# Editing a minibinder against an SSV1 integrase domain protein

The surface this binder covers is a patchwork of helices, loops and strands, with exposed methionines, prolines and aromatic rings set among polar groups. It belongs to an Integrase SSV1 C-terminal domain-containing protein from the TACK group, and the sequence shown may be just one domain. All structures and outcomes here are computed, not measured, with each change judged by how a model scores the predicted interface.

The target sequence: MSEPKRSLYPWEVELLNTERRLWVKARTGEWVRRYLMFNGPSSVYEMFNEYKQYILAAKEAGYLKKTRKMPTFSSFAHFIYKLRKAGFIRKLTDDEMRKMGIDQTPLMRGGSPSYFPRSYVTITPLGMRADSWLNVYHRMRRGEL

The starting binder, 63 residues long: SLMEVFEKNKGLNFVEHKKKIMEEFEKEKEELGDDEEGKLELEKELQEVKFLLTVKWVEENAS

In silico complex, binder last:
């Protein structure tokens, strides 16, 4: 899809205007942080779809080059895994998902339901602190994530 | 208001609480029509309320 289904959210505009000097993966990490802060526990698939819309909307609004390569789910999920290893994001347990009333409806992928249970992640208290995310930038630049 | 809906529905689970908030958001957004300044303020209130919902959940599940 070459055109966005939505415009940028106010927090996405704020991110693009105030964090434009961040290294690309550090900015992606901040997007994930803010997404989870504003939306709470979320499936990785749903977050990836919103991330794609963010990139498309940012291209349309002129914040990103139109030629920028779109992310794949595999690359995005690997990035989420790195954030989980760092302790800033964690998976929900089955009990937590039940307590939240999270619908286990299969994730639609390419118009077909996914056979895999949806993996849900949440920001941790450590991840909510702005200072802790500075370390994510440094670790990513050094190759430690 | 979105804050009133947040406070009124604290007994609901996360998904249903959020659903109530989003339903009220869409209602108030439609009522604003072409009032773009009002819509921006509504978006800011939504961001605040969604953040509070997330904090509530994280605190309830961090202990």
């Amino acid at each position: 899809m070459s055109e966005p289904k939505r415009s940028l959210y106010p927090w996405e505009v704020e991110l693009l205007n105030t964090e434009r000097r961040l290294w690309v993966k550090a900015r992606t990490g901040e997007w994930v942080r803010r997404y989870l802060m504003f939306n709470g526990p979320s499936s990785v698939y749903e977050m990836f779809n919103e991330y794609k819309q963010y990139i498309l909307a940012a291209k349309e609004a002129g914040y990103l080059k139109k030629t920028r390569k779109m992310p794949t789910f595999s690359s995005f999920a690997h990035f989420i895994y790195k954030l989980r290893k760092a302790g800033f994001i964690r998976k929900l347990t089955d009990d937590e998902m039940r307590k939240m009333g999270i619908d286990q409806t299969p994730l639609m992928r390419g118009g077909s339901p996914s056979y895999f249970p949806r993996s849900y992640v949440t920001i941790t208290p450590l991840g909510m602190r702005a200072d802790s995310w500075l370390n994510v930038y440094h670790r990513m630049r050094r190759g430690e994530l | 208001s979105l804050m009133e809906v947040f406070e009124k529905n604290k007994g609901l689970n996360f998904v249903e609480h959020k659903k109530k908030i989003m339903e009220e958001f869409e209602k108030e957004k439609e009522e604003l029509g072409d009032d773009e300044e009002g819509k921006l303020e509504l978006e800011k209130e939504l961001q605040e309320v969604k953040f509070l919902l997330t904090v509530k959940w994280v605190e309830e599940n961090a202990s």

The binder meets the target mainly through its second and third helices. Each round makes one or more replacements in the running best and is compared with it.

1. What happens when M3Q, F51N and E59M are made together? The binder's Met3 and Glu59 have no stable contact with the target, while its Phe51 lies against the target's Met37 and Phe38. The variant is superior by the score and becomes the running best. Gln3 stays clear of the interface, Asn51 only grazes Met37 and Phe38, and Met59 brushes the target's Pro125 and Met128. A nonpolar side chain may suit that last patch better than glutamate, but the credit cannot be divided among the three.

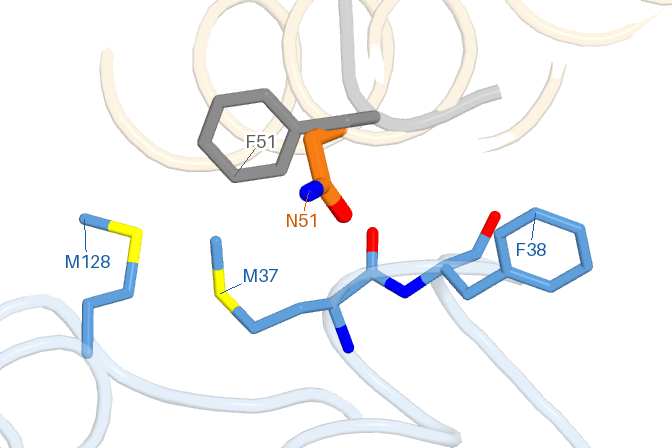
F51N beside the target's Met37, Phe38 and Met128, with the old side chain in gray, the new one in orange and target residues in blue. These views use one predicted model apiece and draw its polar contacts as dashes; the text follows the consensus of the predictions, so the two can differ.

2. What does A62I do near the binder's C-terminus? Ala62 sits in a loop, just within reach of the target's Pro125. The predicted effect is strongly negative. Ile62 does pack against Pro125, and the binder's Val15 and Gln47 regain hydrogen bonds seen in the starting design, to the backbone of the target's Met100 and Trp11 respectively. These added contacts leave the drop unexplained.

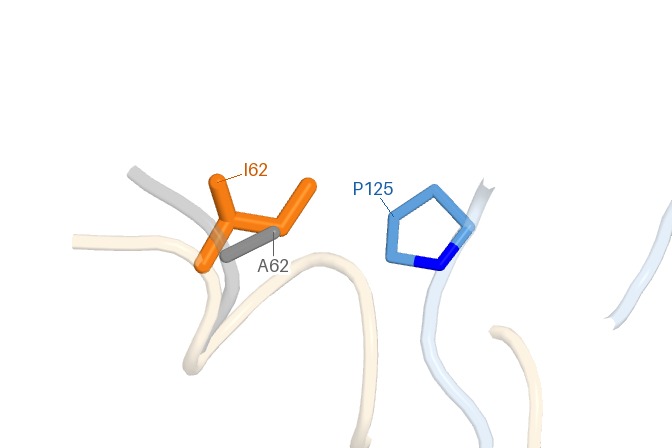
A62I next to the target's Pro125.

3. How does the design respond to V55A? Val55, on the binder's third helix, lightly touches the target's Met37 and Met128. The variant is less likely to bind, by the model. Ala55 keeps a faint contact with Met128 but no longer reaches Met37, so a lone methyl group probably covers too little of this nonpolar patch.

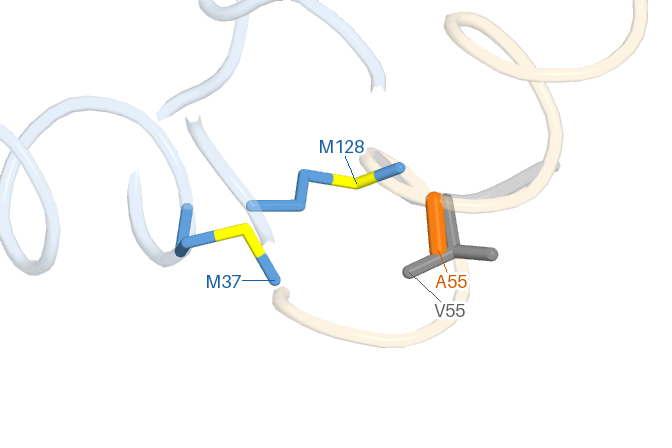
V55A with the target's Met37 and Met128.

4. What comes of V15W, on the second helix? The binder's Val15 rests against the target's Met100. By the score, the result is inferior. Trp15 still rests on Met100, but the binder's Glu43 loses its contact with the target's Pro10. The large ring finds no new partner and may shift how the binder sits.

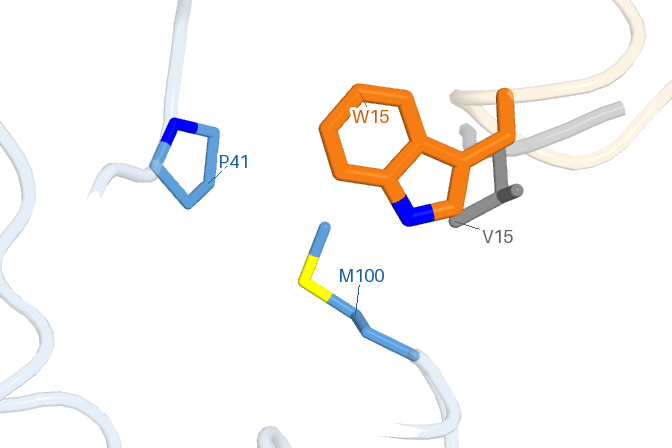
V15W near the target's Pro41 and Met100.

5. What about exchanging one aromatic ring for another with W57F? The binder's Trp57 reaches widely, lying against the target's Pro41, Leu92, Glu96, Met100 and Thr122. The predicted effect is negative. Phe57 keeps these partners except Glu96, while the binder's Val58 picks up the target's Ile123 and Glu43 parts from Pro10. A single ring likely fills this site less completely than tryptophan's fused pair.

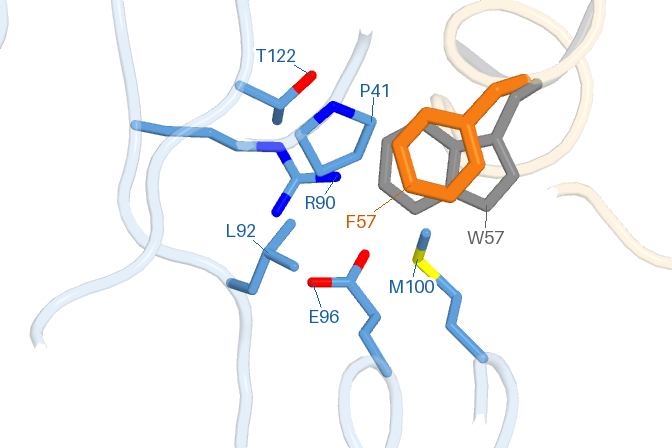
W57F among the target's Pro41, Arg90, Leu92, Glu96, Met100 and Thr122.

6. And W57Y? This replacement offers a ring with a hydroxyl group to the same site, where Trp57 spans the target's surface from Pro41 to Thr122. It is inferior by the score. Tyr57 merely skims Met100. The binder's Phe14 gains a backbone hydrogen bond to Met100, and Val15 moves from Met100 to the target's Gly101. Being aromatic is apparently not enough, and the indole's shape seems to matter.

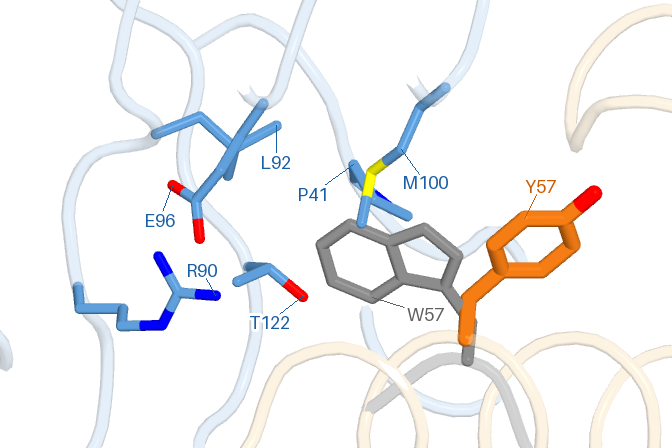
W57Y with the target's Pro41, Arg90, Leu92, Glu96, Met100 and Thr122.

7. How do K18R, L40R and N61E fare as a set? The binder's Lys18 hydrogen-bonds to the backbone of the target's Asn39, Leu40 lies on the target's Pro10, and Asn61 grazes its Arg90 and Glu96. By the model, this design is less likely to bind. Arg18 preserves the hydrogen bond, but Arg40 has no lasting contact and Glu61 brings a negative charge close to Glu96. Lost packing and charge repulsion are both plausible causes, and neither is tested alone.

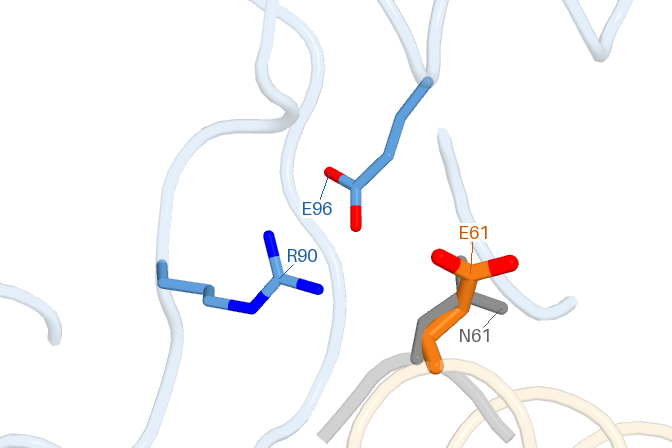
N61E beside the target's Arg90 and Glu96.

8. What does one extra carbon do in V55L? The binder's Val55 sits at the fringe of the target's Met37 and Met128. The variant is far inferior by the score. The model cannot place it with confidence, so there are no reliable contacts to explain why. Since alanine also falls short, size alone looks like a poor guide here.

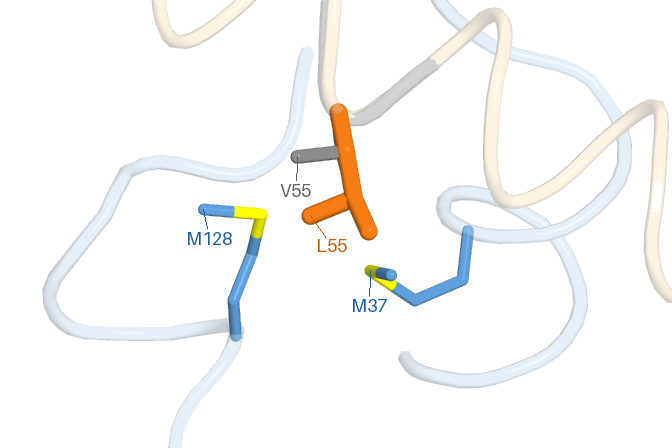
V55L laid onto the earlier design's pose, with the target's Met37 and Met128.

9. What follows from combining F14M, T54L and V55R? The binder's Phe14 covers the target's Gly40, Pro41 and Met100. Thr54 nestles against the target's Met37 and Gly40 and hydrogen-bonds to the backbone of both, while Val55 brushes Met37 and Met128. The predicted effect is large and negative, and no dependable binding pose emerges. Leucine lacks threonine's hydroxyl, methionine lacks a ring, and arginine brings charge to a nonpolar patch, so any of them could contribute.

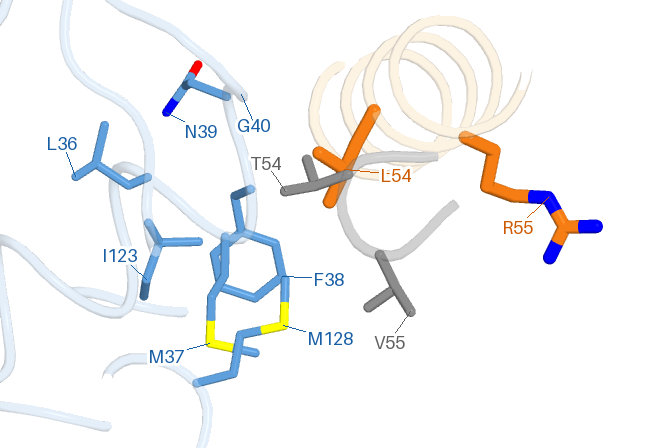
T54L and V55R with the target's Leu36, Met37, Phe38, Asn39, Gly40, Ile123 and Met128.

10. Where do K18T, N51V and W57N take the design? The binder's Lys18 bonds to the backbone of the target's Asn39, Asn51 lightly touches Met37 and Phe38, and Trp57 fills the site around Pro41 and Met100. The model finds the variant much less likely to bind and leaves its position uncertain. Losing the tryptophan is a reasonable suspect after rounds 5 and 6, though the other two replacements may share the blame.

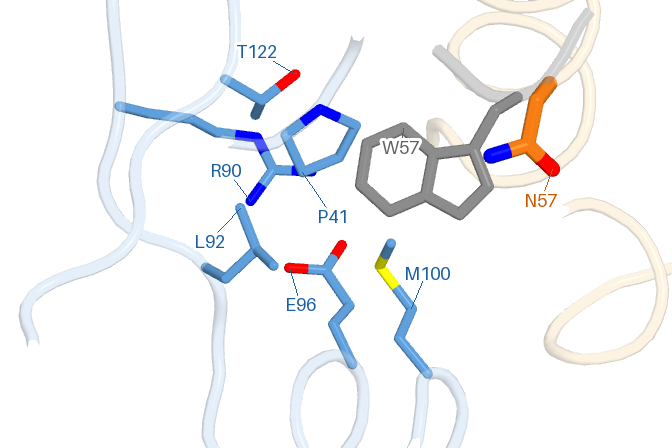
W57N laid onto the earlier design's pose, amid the target's Pro41, Arg90, Leu92, Glu96, Met100 and Thr122.

11. What is the effect of F14Y, V15T and L46I, each close in size to the residue it replaces? The binder's Phe14 lies over the target's Gly40, Pro41 and Met100, Val15 also meets Met100, and Leu46 makes no consistent contact. By the score, the trio is greatly inferior, and it has no trustworthy pose. New hydroxyls may be unwelcome beside Met100, or isoleucine may disturb the third helix, but this round cannot tell the two apart.

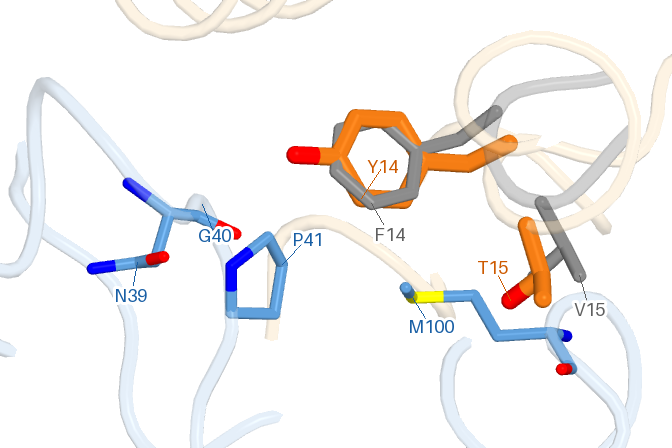
F14Y and V15T laid onto the earlier design's pose, near the target's Asn39, Gly40, Pro41 and Met100.

12. What does K50M change? The binder's Lys50, on the third helix, leans on the target's Phe38, and its starting hydrogen bond to Asn39 is absent in the running best. The predicted effect is strongly positive, and the variant is carried forward. Met50 also leans on Phe38, the binder's Leu46 now joins it, and Val55 settles against the target's Met128. Removing a charge that would be costly to bury at this spot may let the helix seat more closely.

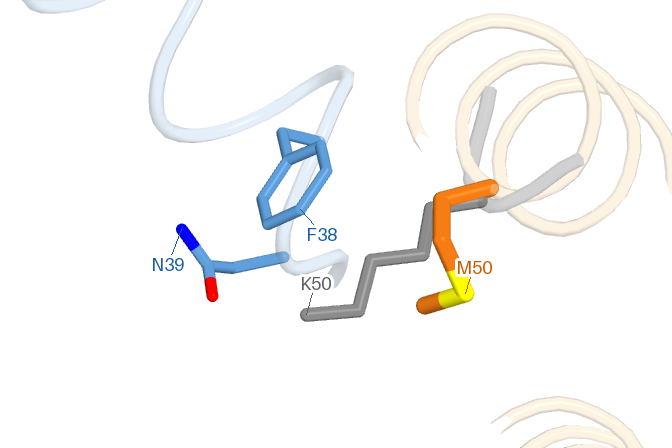
K50M beside the target's Phe38 and Asn39.

13. How does W57R play out? The binder's Trp57 lies against the target's Pro41, Leu92, Met100 and Thr122, and also Glu96, whose charge is opposite to arginine's. The variant is far less likely to bind, by the model, which settles on no clear pose. Any attraction to Glu96 presumably fails to make up for the broad, rigid surface of the indole.

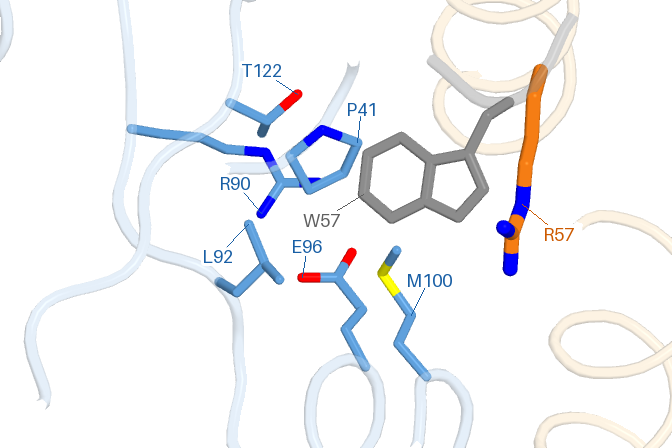
W57R laid onto the earlier design's pose, with the target's Pro41, Arg90, Leu92, Glu96, Met100 and Thr122.

14. What does A62I do now that Met50 is in place? The binder's Ala62 still only grazes the target's Pro125. As in round 2, the replacement is much inferior by the score. Ile62 again packs against Pro125, and this time Val55 loses its hold on the target's Met128. A bulky, branched residue may unsettle the end of the helix, although the contacts offer no cause common to both rounds.

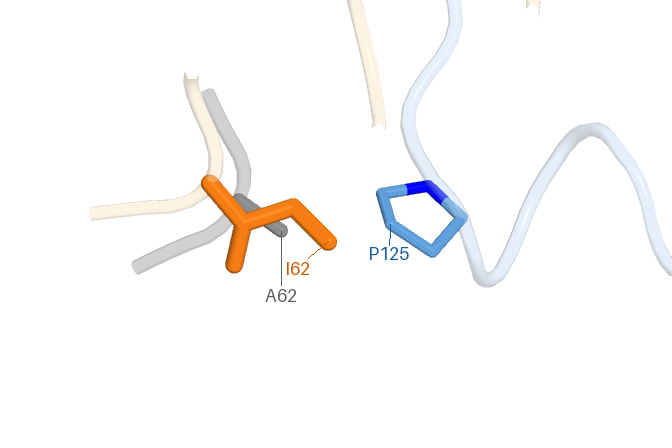
A62I with the target's Pro125.

15. What happens with a ring at position 55, through V55Y? In the running best, the binder's Val55 presses against the target's Met128. By the model, the variant is more likely to bind, and it takes over as the running best. Tyr55 keeps Met128 and the binder's Met59 gains a firm contact with the target's Pro125, though Trp57 lets go of Leu92. Aromatic rings often pair well with methionine, and a flat ring may fit where leucine's fork does not. Alanine and leucine were tried before K50M, however, so the comparison is imperfect.

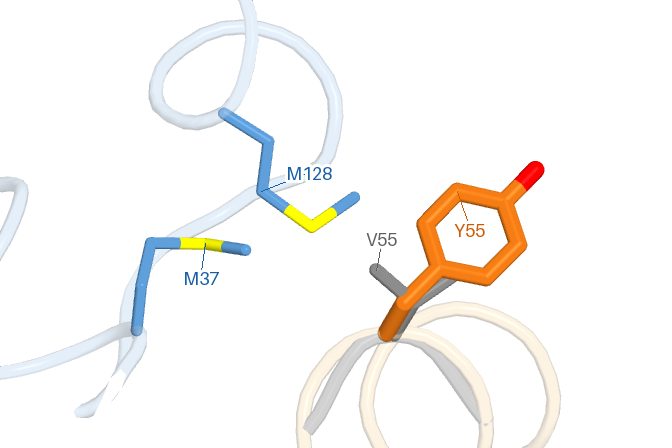
V55Y alongside the target's Met37 and Met128.

16. What does M50S, a short polar side chain in place of a long nonpolar one, do? The binder's Met50 rests on the target's Phe38. The predicted effect is about neutral, and the running best keeps Met50. Ser50 still contacts Phe38, while the binder's Lys18 moves its hydrogen bond from the backbone of Asn39 to that of Phe38. This suggests that the gain in round 12 owes more to removing lysine than to adding methionine.

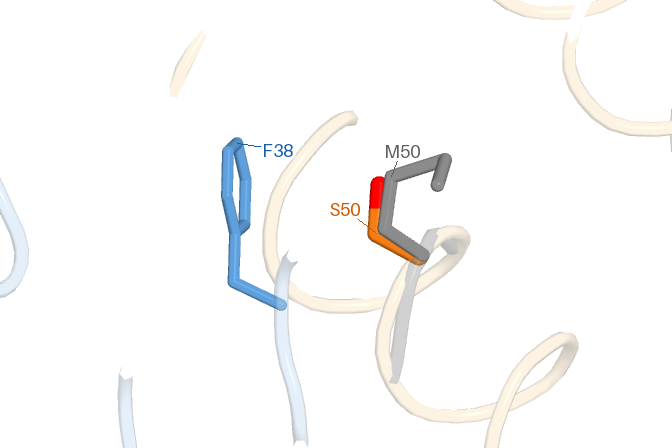
M50S next to the target's Phe38.

17. How does V15L compare with the running best? The binder's Val15 sits against the target's Met100. Leucine is far inferior by the score, and the model gives it no reliable placement. Together with the tryptophan result, this points to a preference for compact valine, though nothing in the contacts explains why leucine costs more than the bigger ring.

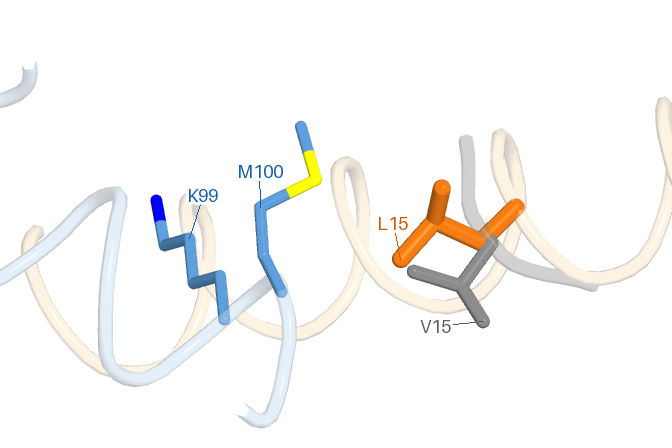
V15L laid onto the earlier design's pose, beside the target's Lys99 and Met100.

18. What comes of K18S? The binder's Lys18 reaches from the second helix to hydrogen-bond with the backbone of the target's Asn39. The predicted effect is sharply negative, and the binder's pose becomes uncertain. Serine is probably too short to bridge that gap. This fits the earlier variants, in which long arginine keeps the bond and short threonine belongs to a design with no clear pose, although both come with other replacements.

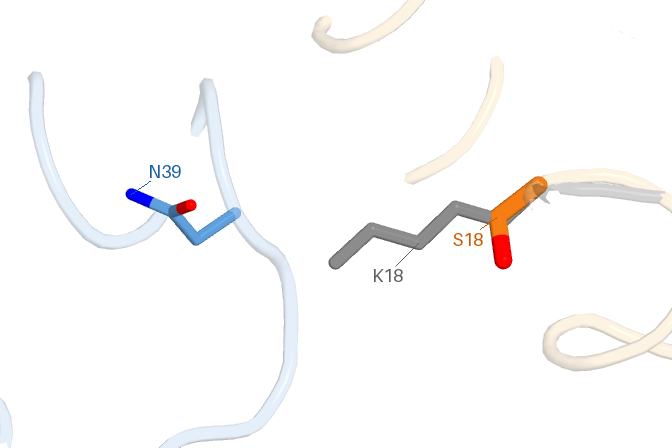
K18S laid onto the earlier design's pose, with the target's Asn39.

The best design overall is the one from round 15, carrying M3Q, K50M, F51N, V55Y and E59M. It is far superior to the start by the score, and its interface is predicted with confidence.

The final sequence: SLQEVFEKNKGLNFVEHKKKIMEEFEKEKEELGDDEEGKLELEKELQEVMNLLTYKWVMENAS

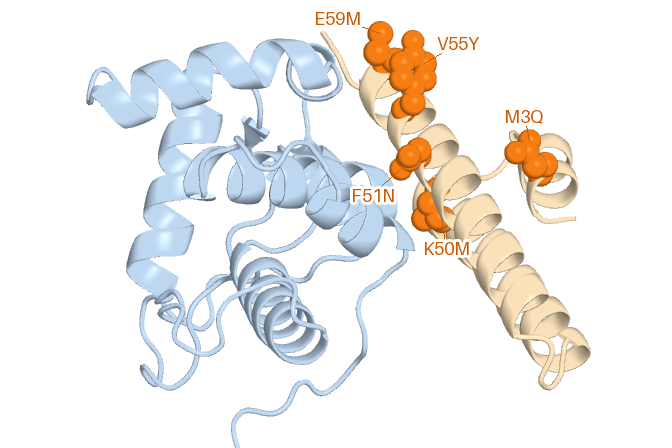
The whole final complex, with the target in pale blue, the binder in pale orange and the side chains that differ from the start as orange spheres.

So what does this target want from a binder? The predictions favor tryptophan at binder position 57, against the target's Pro41, Glu96, Met100 and Thr122, with compact Val15 on Met100. They also favor a long hydrogen-bond donor such as Lys18 that can reach the backbone around the target's Asn39. The binder's Phe14 on Pro41 and Met100, Thr54 on the backbone of Met37 and Gly40, and Leu40 on Pro10 look worth keeping, though they are only ever replaced in combinations.

Beside the target's Phe38, the predictions favor an uncharged residue at binder position 50, with methionine and serine doing about equally well. Over the target's Pro125 and Met128, the preferred design lays an aromatic and nonpolar face made of Tyr55, Val58 and Met59.

The predictions argue against every substitute tried for the binder's Trp57, larger residues at 15, a short one at 18, lysine at 50, alanine or leucine at 55, and isoleucine at 62. More tentatively, they also discourage a negative charge near the target's Glu96.